Researcher: Exposed strands offer backbone hydrogen bonds, but here greasy patches lie among arginines, so a binder must reconcile shape with charge. The target is a rosid expansin, possibly a single domain: MSMPAFFRIARRGNEGIVPVFYRRVGCRRRGGVRFTMRGQGNFNMVILSNIGASGAVRAVAVRGSRGKTWLQMTRNWGANWQSSGDLRGQRLSFRVTLLDGKTMTFVNVVPSTWWFGQTFSSGGQFH

The starting minibinder has 65 residues: GKFYIVIDLANMADDGEEDFELLEEVLEERLGSDAPEVLKQFKEIIESFLKSNYYDAVLIIEILV

Co-folded model of the target and the binder:
Amino acid sequence: MSMPAFFRIARRGNEGIVPVFYRRVGCRRRGGVRFTMRGQGNFNMVILSNIGASGAVRAVAVRGSRGKTWLQMTRNWGANWQSSGDLRGQRLSFRVTLLDGKTMTFVNVVPSTWWFGQTFSSGGQFH
Amino acid sequence: GKFYIVIDLANMADDGEEDFELLEEVLEERLGSDAPEVLKQFKEIIESFLKSNYYDAVLIIEILV
């Protein structure tokens, strides 16, 4: 069962609460945004697919597990985004922002064993 | 508003330190001074799931601010 759970955290200074909801979706990643790695060597590309809602992506950033900052990616064509730097051997996280401002951060969606040409499904989806 | 974090638990490092540092930064960006307490709660939740990581699992977090 993947029913939402929640908790409330009092804001500092007794100025209200922060409502937090979370749920586990188990192994079902097929309905989520998919990330296909392309490129070679220090040239990285990612193709985003299976994006719900409007599906129009404004910005993508990538971060390797050994990295200290988000790398803003440059759009090539359509859903193809690129960056430079050696990301091999690192778990990869992506931050995806749609044209309407909705933002989702996909932590460790790509395992450290990834290679170019592989596709990874996240389990998370824009509504 | 609200924002979403999707965490693939199967891919986290054994000690999780790098992954928790990333999560802290994401939370601080949106929650400011409230982020440490939210992170504390999620560290407990994530560690509980990792102890039971017999399954491939994804955690979806929605935070309303």

Modeller: Every structure and verdict here is computed, not measured. Replaced residues are the binder's, and the partners they touch are the target's.

Researcher: The first trial is D8N/D19L/E21D/E29Y. These acids pair with R29, R91, K68 and R95, respectively.

Modeller: That is predicted to be severely damaging, with no reliable docking. Three negative charges vanish and another is shortened, plausibly a poor match for this basic surface.

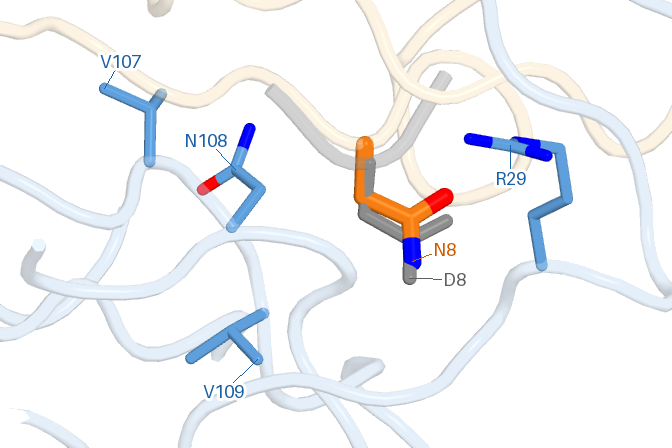
D8N near target R29 and V107, with the old side chain gray, the new orange and the target blue. The close-ups each come from a single predicted structure, whose polar contacts are dashed; some don't hold up in repeat predictions, and the text doesn't count them.

Researcher: What about E37R/D56E? Helix residue E37 lies against I9, and loop residue D56 pairs with R29.

Modeller: The prediction is deleterious. R37 only grazes G16, while E56 rests on C27 without the salt bridge. Keeping a charge apparently need not preserve its pairing.

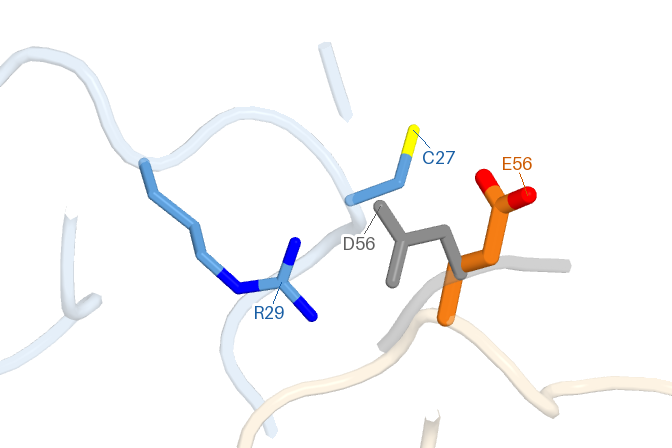
D56E with target C27 and R29.

Researcher: And D8S/L22K? Besides its salt bridge, D8 makes a backbone bond to V107; helical L22 contacts R63, W70 and V107.

Modeller: Strongly deleterious, by prediction, and no dependable complex emerges. Lysine beside R63 may be repelled, though losing the aspartate could also matter.

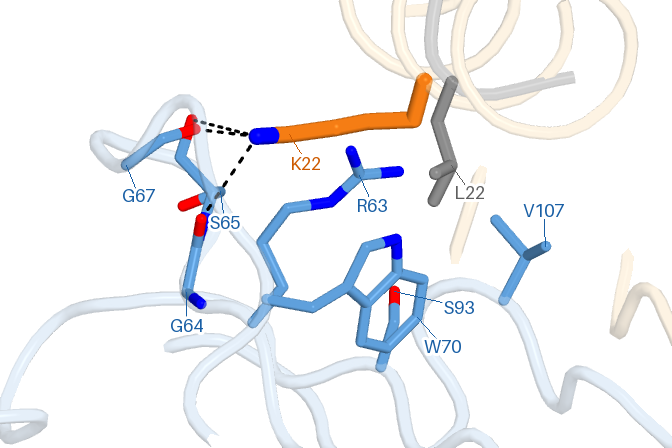
L22K near target R63, W70 and V107.

Researcher: D8N/V58T alters both strands. D8 holds R29 and V107; V58 touches R29 and backbone-bonds to V25 and G26.

Modeller: This is predicted to be very damaging, leaving placement uncertain. Both residues adjoin R29, but their effects cannot be separated here.

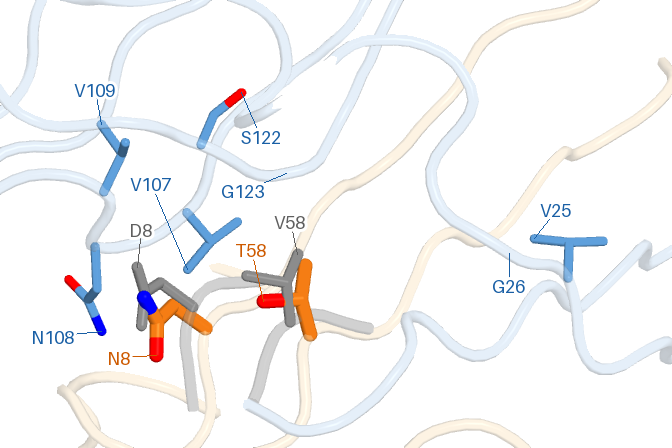
V58T and D8N near target V25, V107 and G123.

Researcher: Next is E18D/E29V/F42P/I45F. The glutamates pair with R91 and R95, F42 covers F7, V20 and Y22, and I45 meets Y22.

Modeller: Predicted damage is severe, without a credible bound arrangement. Proline may disrupt the third helix, and valine cannot form a salt bridge.

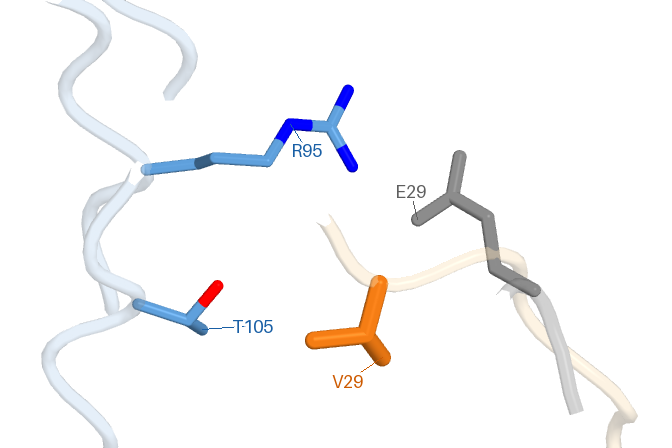
E29V overlaid on the earlier design's pose, with target R95 and T105.

Researcher: How about V26I/D34G/Q41E/L64D? V26 grazes W70 and T105, D34 engages R11 and V18, Q41 touches F7, and L64 covers P19 and F21.

Modeller: The set is predicted to be neutral, so the starting design remains the incumbent. I26 packs against W70 and T105, G34 and E41 make little contact, and D64 retains only a backbone bond to P19. Gains may offset losses.

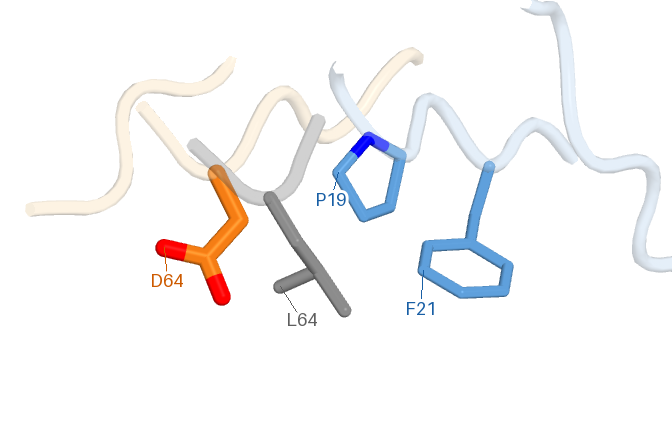
L64D with target P19 and F21.

Researcher: Consider V26I/F42T, changing that light contact with W70 and T105 and the aromatic ring against F7, V20 and Y22.

Modeller: Predicted to be beneficial, this pair becomes the incumbent. I26 reaches both partners more fully, and T42 hydrogen-bonds to Y22. The smaller threonine may also let neighbours settle, since binder V38 now meets V20 and binder I61 meets Y22.

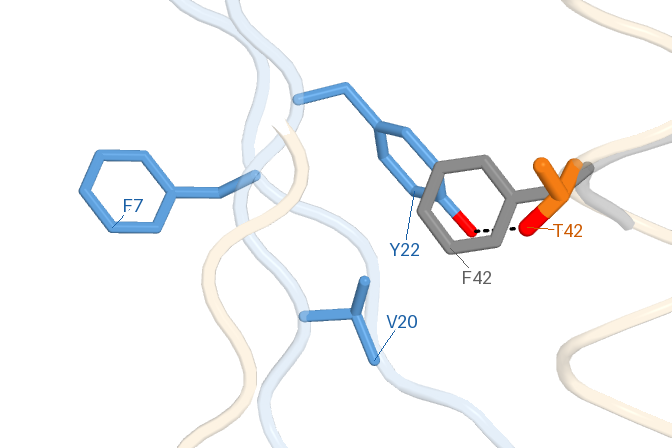
F42T with target F7, V20 and Y22.

Researcher: What of L59A/L64I, on the second strand? L59 lies against Y22; L64 packs and backbone-bonds with P19.

Modeller: They are predicted to be damaging. A59 touches F21 instead, and I64 has no lasting contact, suggesting that the strand's end loosens.

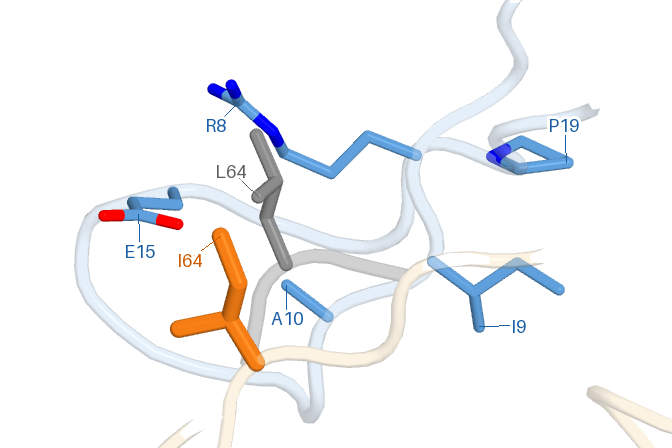
L64I near target I9 and P19.

Researcher: And V58L/E62L? Their backbones bond to V25 and F21, and V58 also touches R29.

Modeller: The predicted effect is sharply deleterious, with no trustworthy pose. Leucine could make the same backbone bonds, so altered shape or lost charge may be responsible.

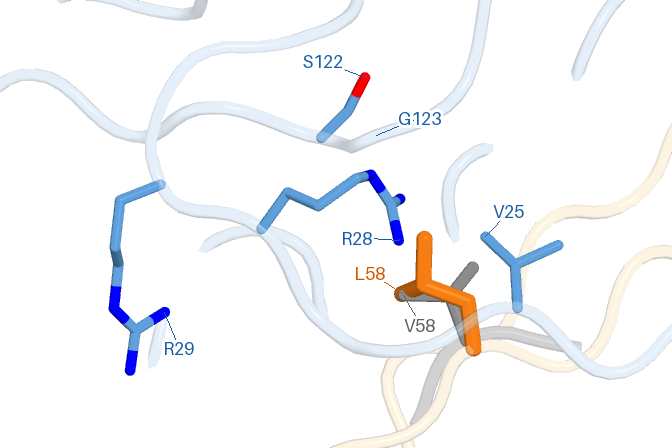
V58L near target V25, R29 and G123.

Researcher: Take D8M/E21D. D8 still engages R29 and V107, while E21 now barely reaches K68.

Modeller: Heavily damaging is the prediction. M8 lies against V109 and S122, D21 loses contact, and binder D56 also releases R29. Hydrophobic packing seemingly fails to replace those polar bonds.

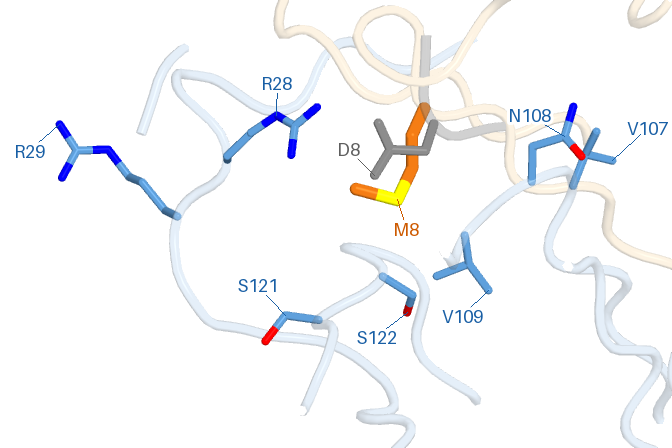
D8M near target R29, V109 and S122.

Researcher: D8E/V58T changes the two strand residues touching R29, whose backbones bond to V107 and V25.

Modeller: This is predicted to be deleterious. E8 pairs with R30 and bonds to the G123 backbone, T58 packs on V25 and G123, and both keep their strand bonds. These contacts do not explain the decline.

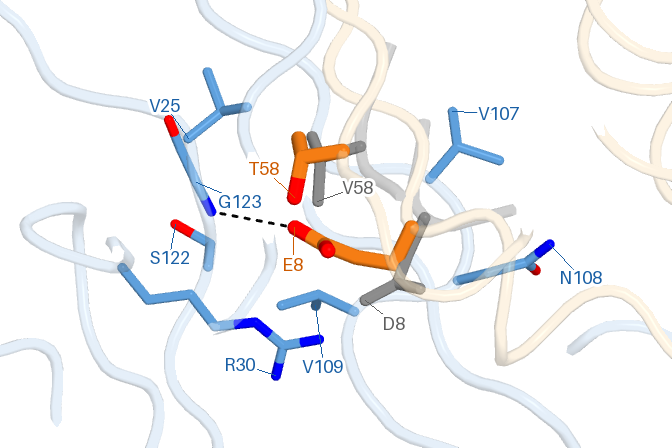
D8E and V58T with target V25, R30, V107 and G123.

Researcher: How does I5M/A57I fare? Strand residue I5 brushes T105 and V107; loop residue A57 rests against R24.

Modeller: It is predicted to be markedly damaging. M5 brushes only T105, I57 still meets R24, and binder V58 leaves R29. Such modest shifts offer no clear explanation.

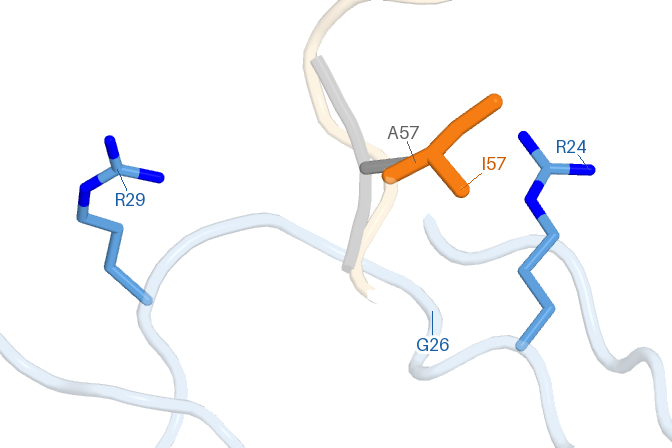
A57I near target R24, G26 and R29.

Researcher: And V58F/L64A, where the old side chains touch R29 and P19?

Modeller: Their predicted effect is strongly deleterious. Both backbone bonds survive, but F58 lies against S122 and G123, A64 loses its packing, and binder D8 loses R29. The ring may be too bulky here.

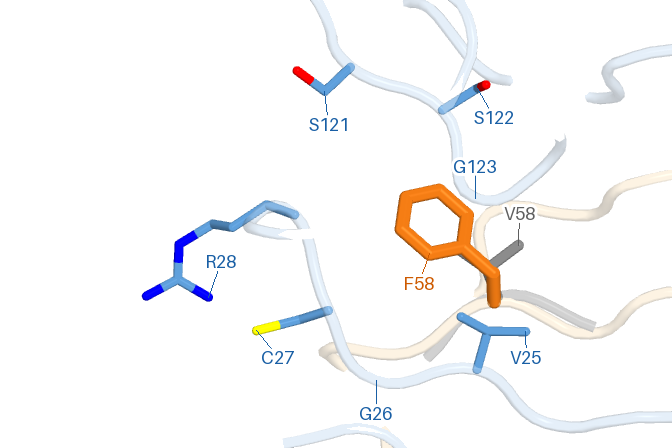
V58F near target V25, S122 and G123.

Researcher: On the third helix comes E37F/V38Y. E37 skims R11, and V38 contacts V20.

Modeller: The pair is predicted to be damaging. F37 hardly touches I9, while Y38 covers I9, V18 and V20. Binder I63 and L64 lose interactions, so the added bulk may displace the neighbouring strand.

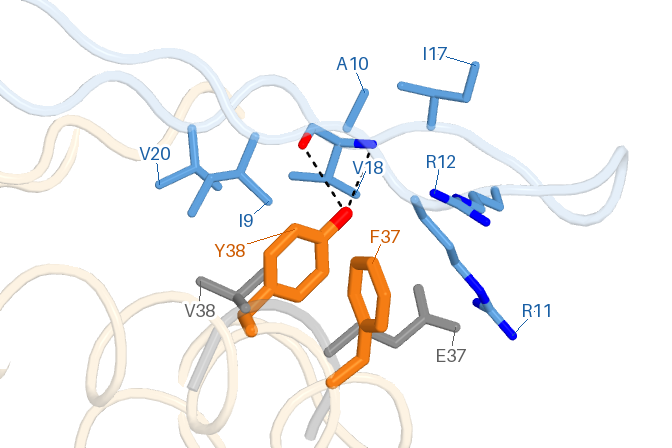
V38Y and E37F near target I9, V18 and V20.

Researcher: What about D34K/V58T? D34 pairs with R11 and touches V18; V58 touches R29 and backbone-bonds to V25.

Modeller: This is predicted to be advantageous, and both replacements enter the incumbent. K34 lies along R11, T58 packs on V25 and G123, and binder K2 gains a backbone bond to T103. Extended strand pairing may compensate for binder D8 losing R29 and V107. The earlier V58T setbacks may therefore reflect the accompanying D8 replacements.

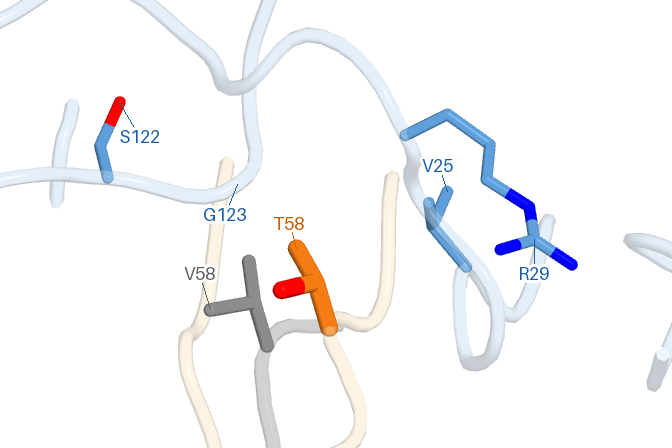
V58T near target V25, R29, S122 and G123.

Researcher: Next, V6I/L22K/E29K/R30T. V6 packs on M104, F106 and G124, L22 touches R63, E29 pairs with R95, and R30 sits near that same arginine.

Modeller: Severe damage is predicted, with no convincing docking. Lysines facing R63 and R95 would plausibly be repelled, though neither is tested alone.

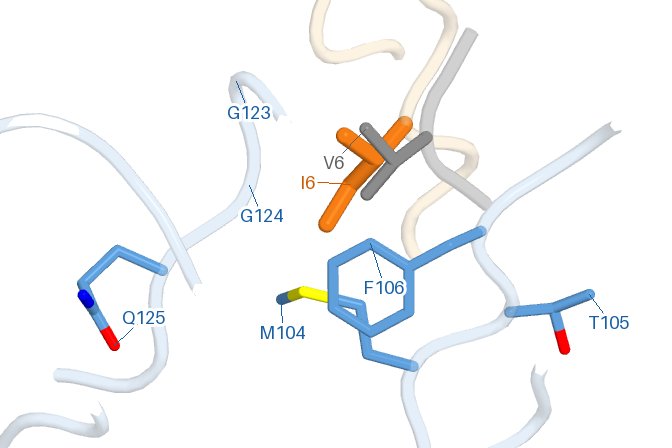
V6I overlaid on the earlier design's pose, near target M104, F106 and G124.

Researcher: And V6N/D15H/Q41D/A57D? V6 sits against M104, F106 and G124, D15 has no steady partner, Q41 touches I9, and A57 touches R24.

Modeller: The combination is predicted to be beneficial and becomes the incumbent. N6 keeps its strand pairing and hydrogen-bonds to the G124 backbone. H15 meets R91, D41 skims Y22, and D57 pairs with R24 while bonding to the C27 backbone. These new polar bonds probably help, but the credit is shared.

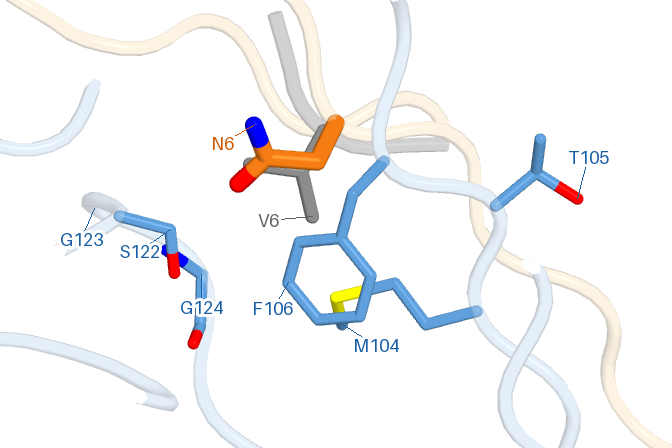
V6N near target M104, F106 and G124.

Researcher: What does Y4L/V65N do? Y4 packs on K102 and M104 and backbone-bonds to T103 and T105; terminal V65 has no regular contact.

Modeller: It is predicted to be tolerated, without displacing the incumbent. L4 keeps M104 and both backbone bonds, and N65 stays free, suggesting the aromatic ring is dispensable.

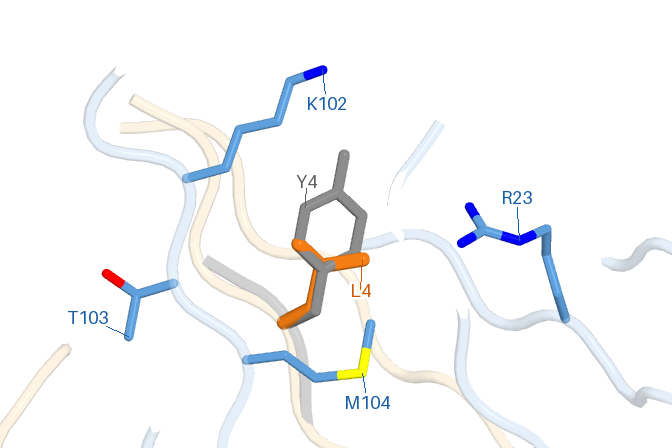
Y4L near target K102, T103 and M104.

Researcher: Which design comes out best?

Modeller: The one carrying V6N/D15H/V26I/D34K/Q41D/F42T/A57D/V58T, predicted to be far better than the start, with a confidently modelled interface: GKFYINIDLANMADHGEEDFELLEEILEERLGSKAPEVLKDTKEIIESFLKSNYYDDTLIIEILV

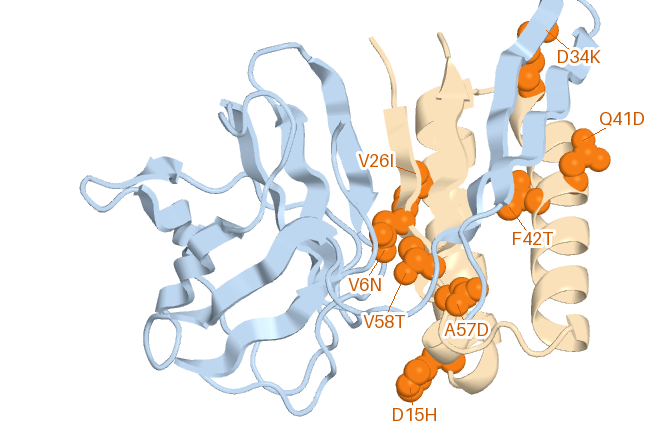
The final complex, with the target pale blue, the binder pale orange and changed side chains as orange spheres.

Researcher: So what does this target want from a binder?

Modeller: The predictions favor two paired strands: binder positions 2 to 6 along target T103 to V107, and 58 to 64 along target V25 to P19. They favor binder acids at 18 and 19 for R91, 25 for R63, 29 for R95 and 57 for R24. Aliphatic side chains suit binder 22, 26, 38, 59 and 64, while compact polar ones at 6, 42 and 58 offer hydrogen bonds or a close fit.

They also favor keeping binder D8, although its salt bridge is absent from the best design. Lysine at binder 22 or 29, proline at 42, and extra bulk at 38 or 58 look best avoided. Because replacements came in groups, each of these preferences remains an inference.